# Mutations in a helical minibinder for a bacterial nucleotidyltransferase domain

The starting design is an 83-residue minibinder that lays two helices against its target, a bacterial nucleotidyltransferase domain-containing protein.

Target sequence: MDQAAAINLARQYKSCVQRLIEDAELIMFGSFAKGSFTDDSDIDIAIIVAEMQGDYFDIVPKLWELRGEIDSRIEPVMIEKNFDPSGFLAEVERTGIRI

Starting binder sequence: SELEEKIERLENLLEWFEDRRDRLIERMKEAKKKGDEEEEEDLRERFRFVEVQIARVKDKIDDVKEELEAEREREEERRRRRR

The two are predicted to dock like this:
């Protein structure tokens, strides 16, 4: 699978995620975004939310479940703009491809 | 019960994050062996993010376990009153 195919799968995943989180922004990051992917690589997708519209502990597992509708290589990571004490959002924005 | 099912789901979520953390540790070791300093730094930032999530889930599990104990005490009192 190449980068273009991964982007297409990420777009399909975005459609599913937006049924759950209407305002979600998605960025594909990691090896598929950098071009360093292998056959064993996950499709790393950040789901970026400005304000939680529900319980974090219920939503994260649902994001994982939704990947089953698209491709099992999808690795979802939810990042909240209002709670990112590690600062990971900046890294994802620096290295990723906006979907 | 609903609270018991919630604890089970939270414990599964914790295990999932812990697996992600363990995989990141191994990937950081591989990046170090290759001398790929940028990849090692990127993975370390992801590792720190995952540790924040682990702490958050652990705190939630503790909260729900306390709620379960409170619910069981209310159920025991209701049973005594029906006798």
């Amino acid at each position: 699978m190449d980068q273009a195919a991964a982007i297409n799968l990420a777009r399909q995943y975005k459609s599913c995620v937006q049924r759950l989180i209407e305002d979600a922004e998605l960025i594909m990051f990691g090896s598929f975004a950098k071009g360093s992917f292998t056959d064993d690589s996950d499709i790393d997708i950040a789901i970026i939310v400005a304000e939680m519209q529900g319980d974090y502990f219920d939503i994260v597992p649902k994001l994982w479940e939704l990947r089953g509708e698209i491709d099992s290589r999808i690795e979802p990571v939810m990042i909240e703009k209002n709670f990112d004490p590690s600062g990971f959002l900046a890294e994802v924005e620096r290295t990723g491809i906006r979907i | 019960s609903e609270l018991e099912e919630k604890i089970e789901r939270l414990e599964n979520l914790l295990e999932w994050f812990e697996d992600r953390r363990d995989r990141l540790i191994e990937r950081m070791k591989e990046a170090k062996k290759k001398g790929d300093e940028e990849e090692e730094e990127d993975l370390r930032e992801r590792f720190r993010f995952v540790e924040v999530q682990i702490a958050r889930v652990k705190d939630k599990i503790d909260d729900v376990k306390e709620e379960l104990e409170a619910e069981r005490e209310r159920e025991e009192e209701r049973r005594r009153r029906r006798r």

All structures and changes in binding described here are computed, with a model judging predicted interfaces, and none is measured.

On binder helix 1, L10 rests on target F57 and W16 on target W64, while K6 and R20 form salt bridges with target D55 and E75. Helix 2 covers more ground. Its F49 lies against target V77, I79 and F88, and its R46 and R56 combine contacts to aromatic rings with salt bridges. Binder D42 and E45 sit near target E91.

Each variant is compared with its parent, the best design up to that point.

## R56K

This variant is expected to be a much weaker binder than its parent. Binder R56, on helix 2, lies against target Y56, F57 and F83 and pairs with target E80. Lysine keeps the salt bridge and the Y56 contact but leaves both phenylalanines, and binder V52 also loses target F83. Arginine's flat guanidinium group probably suits this aromatic cluster better than lysine's small amine. The mutation is dropped.

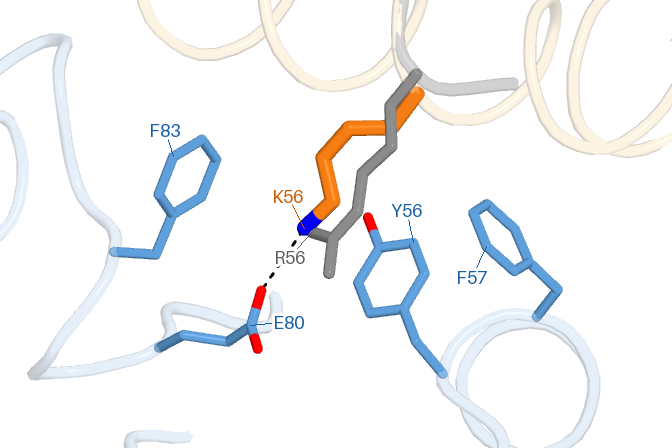
R56K beside target Y56, F57, E80 and F83, with the old side chain in gray, the new one in orange and target residues in blue. In every panel, a dashed line is a polar contact in that particular model; the text follows the consensus of the predictions, so the two can differ.

## F49R/K60D

Predicted binding falls steeply with this pair, so the parent stays. On helix 2, binder F49 covers target V77, I79 and F88, and binder K60 leans on target F57. Neither replacement holds a steady contact, and the binder adopts a different pose. Putting a charge on a hydrophobic patch is a plausible cause, but the shorter, acidic D60 could also contribute.

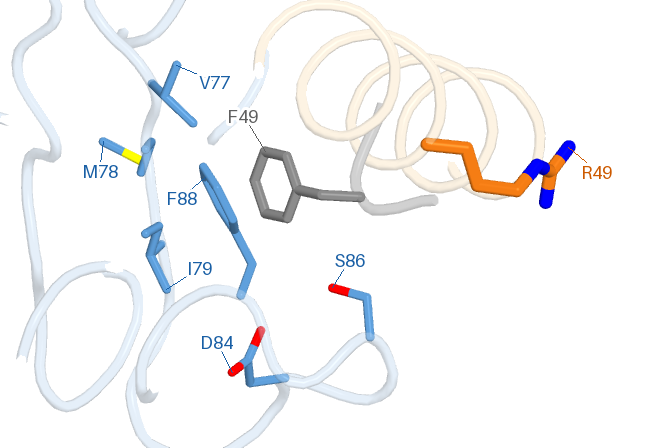
F49R with target V77, M78, I79, D84, S86 and F88.

## E38V/V57M

Expected binding is essentially unchanged, and the pair is not kept. Both sites are on helix 2. Binder position 38 has no stable target contact with either residue, and methionine at 57 touches target F57 just as valine does. Binder L13 and F17 gain contact with that ring while L10 loses it, which suggests a reshuffling with no net benefit.

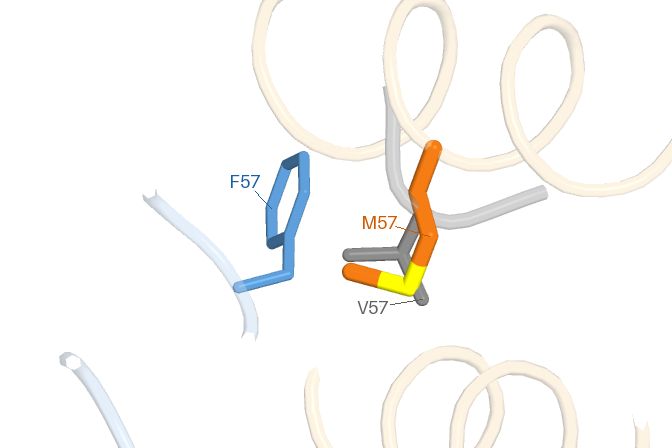
V57M next to target F57.

## R46K

This variant is expected to bind about as well as the parent, which is retained. Binder R46, on helix 2, touches target F29 and F88 and forms a salt bridge with target D44. Lysine gives up F29 but keeps the rest. A long, positive side chain appears to be enough here.

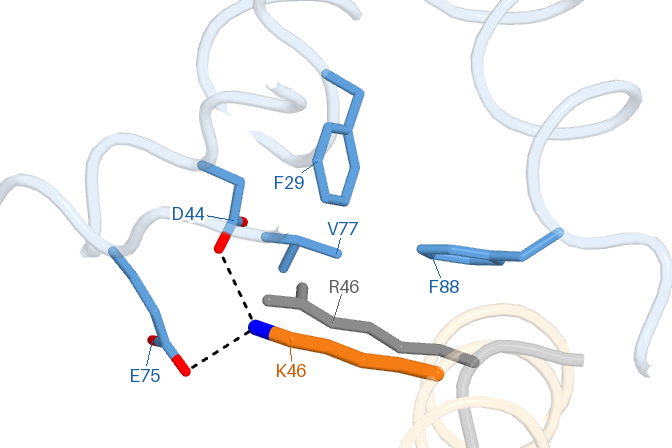
R46K among target F29, D44, E75, V77 and F88.

## L13Y

Tyrosine here is expected to make a far weaker binder and is discarded. Binder L13, on helix 1, only grazes target F57, V60 and P61. The larger ring settles against target V60 and W64, but on helix 2, V52 loses target F83 and V57 loses target F57. The added bulk may improve local contact at the expense of how the other helix sits.

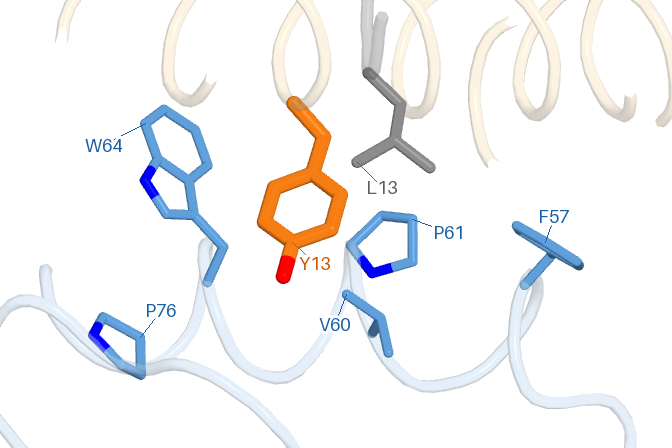
L13Y with target F57, V60, P61, W64 and P76.

## R20L/E38M

The prediction is a weaker binder, and the parent stands. Binder R20, on helix 1, forms a salt bridge with target E75, which the uncharged leucine merely brushes. Position 38 still makes no lasting contact. The lost charge pair is the likelier cause, although the mutations are not separated and binder V52 also slips off target F83.

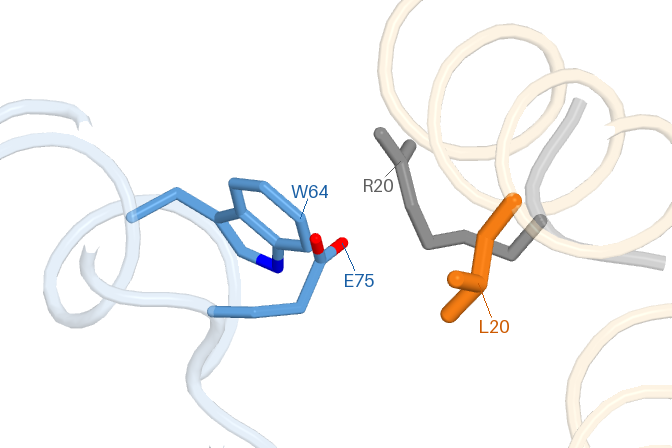
R20L near target W64 and E75.

## R56M

A much weaker binder is expected, so methionine is not adopted. It stays against target Y56 and F57 but cannot pair with E80 and no longer touches F83. Binder V52 loses target F83 and P85 as well. New helix 1 contacts with target V60 and W64 apparently do not make up for this.

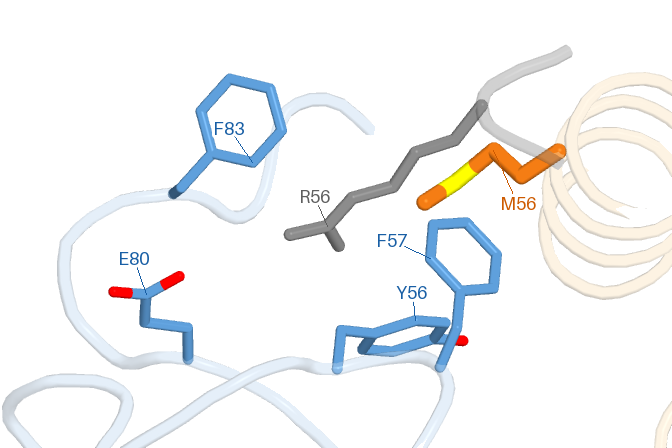
R56M beside target Y56, F57, E80 and F83.

## E45L

This variant is expected to be a stronger binder and becomes the parent. Binder E45, on helix 2, presses against target E91, placing like charges close together. Leucine keeps that contact without the charge and also reaches target F88. Relief of repulsion and added hydrophobic contact probably both help. The gain comes even though binder K6 and D42 lose their salt bridges to target D55 and R94.

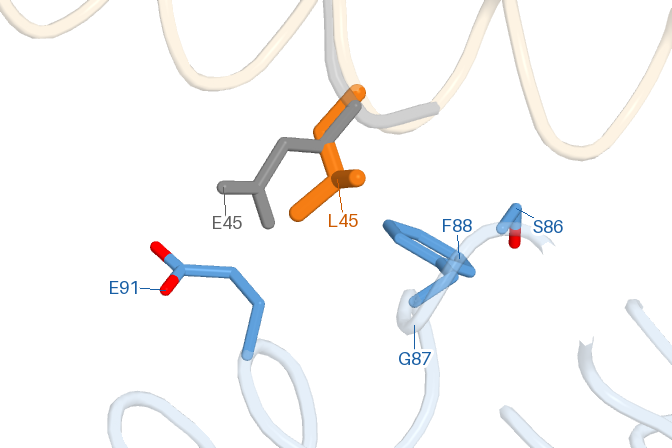
E45L with target S86, G87, F88 and E91.

## R46M/R56L

Against the E45L parent, this pair is expected to bind far more weakly and is set aside. Binder M46 still touches target F29 and F88 but loses the salt bridge to D44. Binder L56 keeps only target F57, and V52 comes away from target F83 and P85. Given the earlier results at position 56, leucine could account for much of the drop, leaving the cost of M46 unknown.

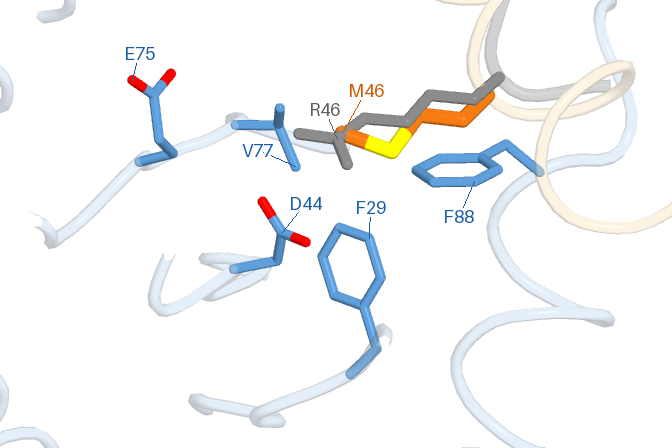
R46M among target F29, D44, E75, V77 and F88.

## R56M

With L45 in place, this mutation again gives a much weaker predicted binder and is not kept. Methionine now touches target Y56 and F83, losing F57 and the E80 salt bridge, and binder V52 again leaves target F83. In both backgrounds, a hydrophobic chain covers only part of what arginine does.

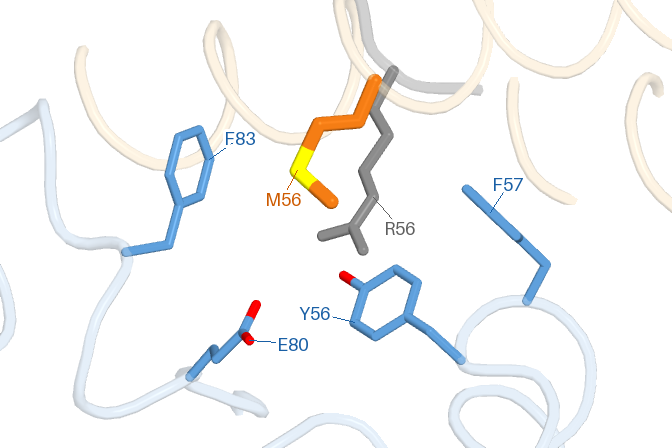
R56M with target Y56, F57, E80 and F83.

## R20Y/R46F

This variant is expected to be a weaker binder, leaving the parent unchanged. Binder Y20 hydrogen bonds to the backbone of target E75 and lies against E75 and V77. Binder F46 adds target V77 to its F29 and F88 contacts. Both arginine salt bridges disappear, although binder R23 picks up target E75. Extra aromatic contact seems a poor trade for charge beside these acidic residues, but neither mutation can be blamed alone.

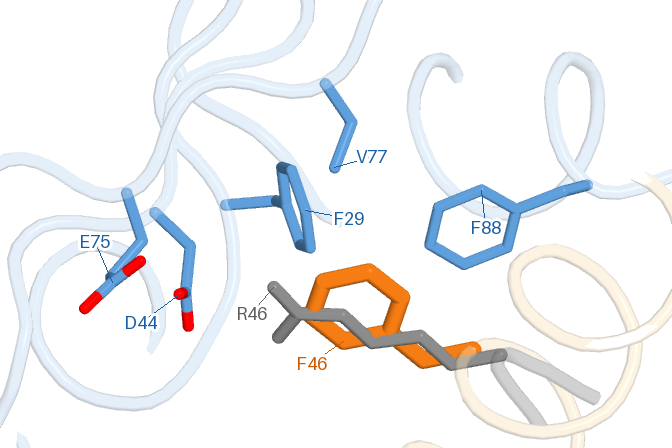
R46F among target F29, D44, E75, V77 and F88.

## R20K

Lysine is expected to weaken binding, so R20 stays. The salt bridge to target E75 survives and nothing else visibly changes, so the contacts do not explain the loss. Arginine's longer reach or broader hydrogen bonding may matter.

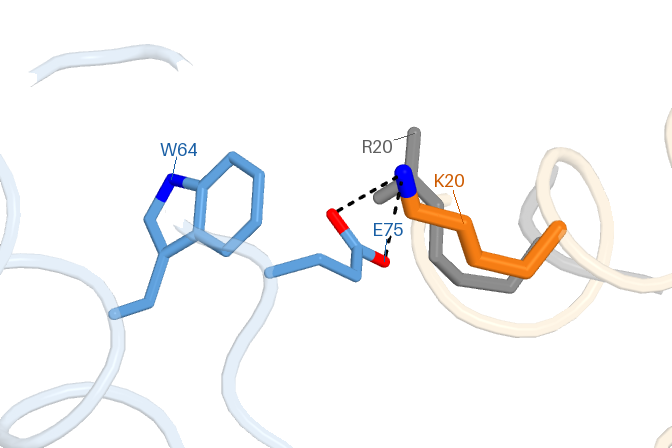
R20K near target W64 and E75.

## R56K

On the E45L parent, this variant is also expected to be a far weaker binder and is dropped. Lysine keeps target F57, F83 and the E80 salt bridge but misses Y56. Binder V52 again loses target F83, and binder E39 loses its salt bridge to target K34. Which ring is lost differs between the lysine models, but neither engages the whole cluster.

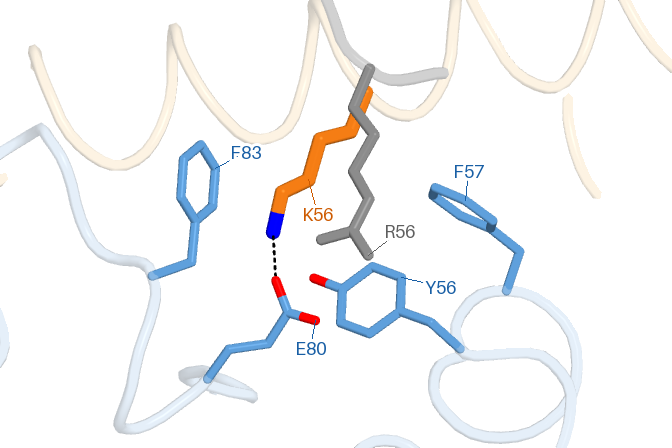
R56K with target Y56, F57, E80 and F83.

## L10A/R46M

Expected binding drops sharply, and neither mutation is carried forward. On helix 1, binder A10 still touches target F57, though with a much smaller side chain. Binder M46 keeps target F29 and F88 but not the D44 salt bridge. Binder R56 also loses target F57, and V52 loses target F83, while helix 1 gains salt bridges. Thinner cover of F57 and the missing charge at 46 are both plausible causes.

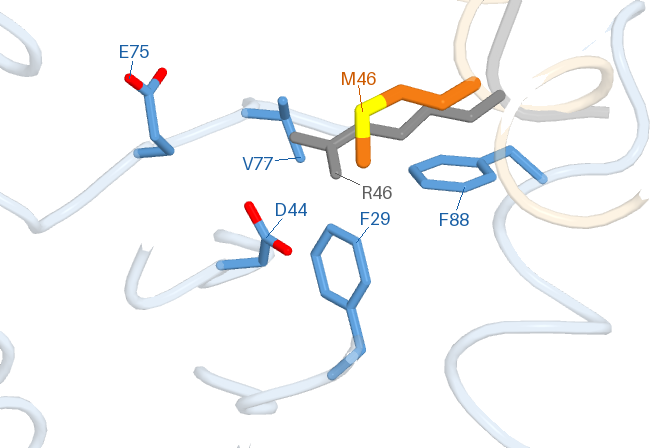
R46M with target F29, D44, E75, V77 and F88.

## Q53H

No appreciable change in binding is predicted, and the parent remains. Binder Q53, on helix 2, hydrogen bonds to target Y56. Histidine preserves that bond and adds ring contact with target Y56 and F83, with no evident benefit.

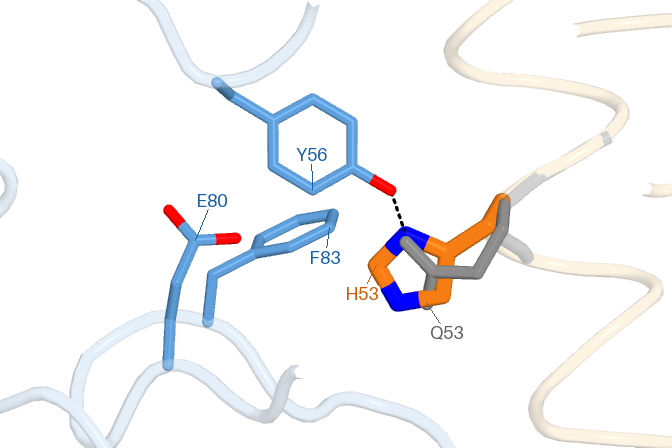
Q53H beside target Y56, E80 and F83.

## W16H/D42S

This pair is expected to give a stronger binder and is kept. On helix 1, binder H16 rests on target W64 as tryptophan does. On helix 2, binder D42 pairs with target K34 but sits near the like charge of target E91. Serine gives up the salt bridge and hydrogen bonds to E91 instead.

Binder R20 also gains salt bridges to target D42 and D44, and binder R23 to target E75, while some hydrophobic contacts with target F57 and F88 lapse. Less repulsion at E91 may help, and the smaller histidine may let helix 1 approach the acidic patch. Neither mutation is tested alone, so the credit cannot be divided.

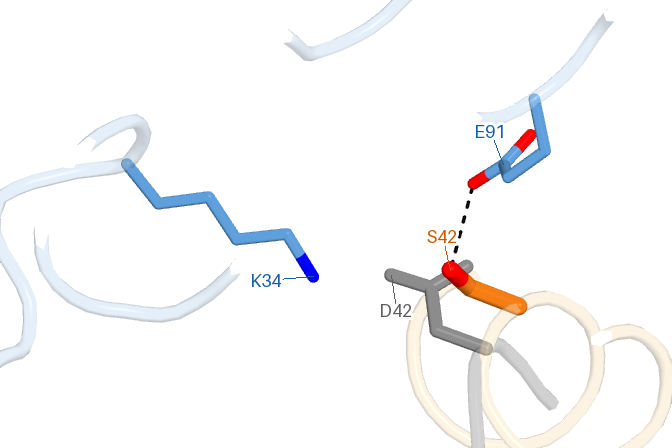
Binder mutation D42S with target K34 and E91.

## The resulting design

The best design overall carries W16H/D42S/E45L. It is expected to be a much stronger binder than the starting design, and its interface is predicted with confidence.

Final binder sequence: SELEEKIERLENLLEHFEDRRDRLIERMKEAKKKGDEEEEESLRLRFRFVEVQIARVKDKIDDVKEELEAEREREEERRRRRR

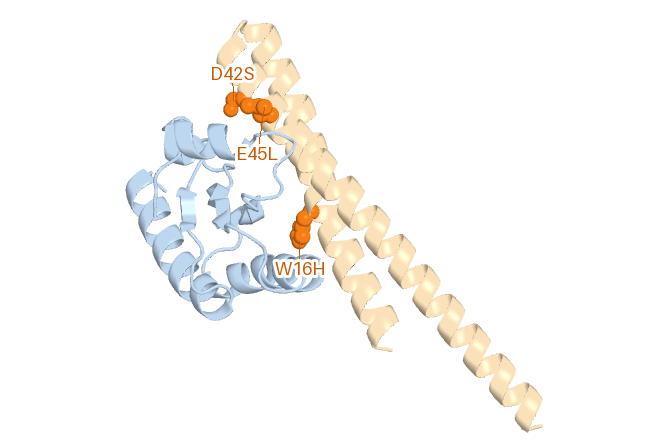
The whole final complex, with the target in pale blue, the binder in pale orange and side chains that differ from the start as orange spheres.

## What this target wants from a binder

The predictions most clearly favor arginine at binder position 56, where it spans target Y56, F57 and F83 and pairs with E80. Every replacement tried comes with a large predicted loss and pulls binder V52 off target F83. They also support keeping F49 on target V77, I79 and F88, and L10 and K60 on target F57, though these are only changed in pairs.

Facing target D42, D44 and E75, the predictions favor positive side chains: arginine specifically at binder position 20, and arginine or lysine at 46. Near target E91 they favor neutral ones, with leucine at binder position 45 and serine at 42, the latter tested only alongside histidine at 16.

The changes to avoid, on this computed evidence, are adding acids beside target E91, trading the interface arginines for hydrophobic residues and enlarging binder L13 to tyrosine. Binder positions 53 and 57 tolerate the larger side chains tried, but extra contact alone brings no predicted gain.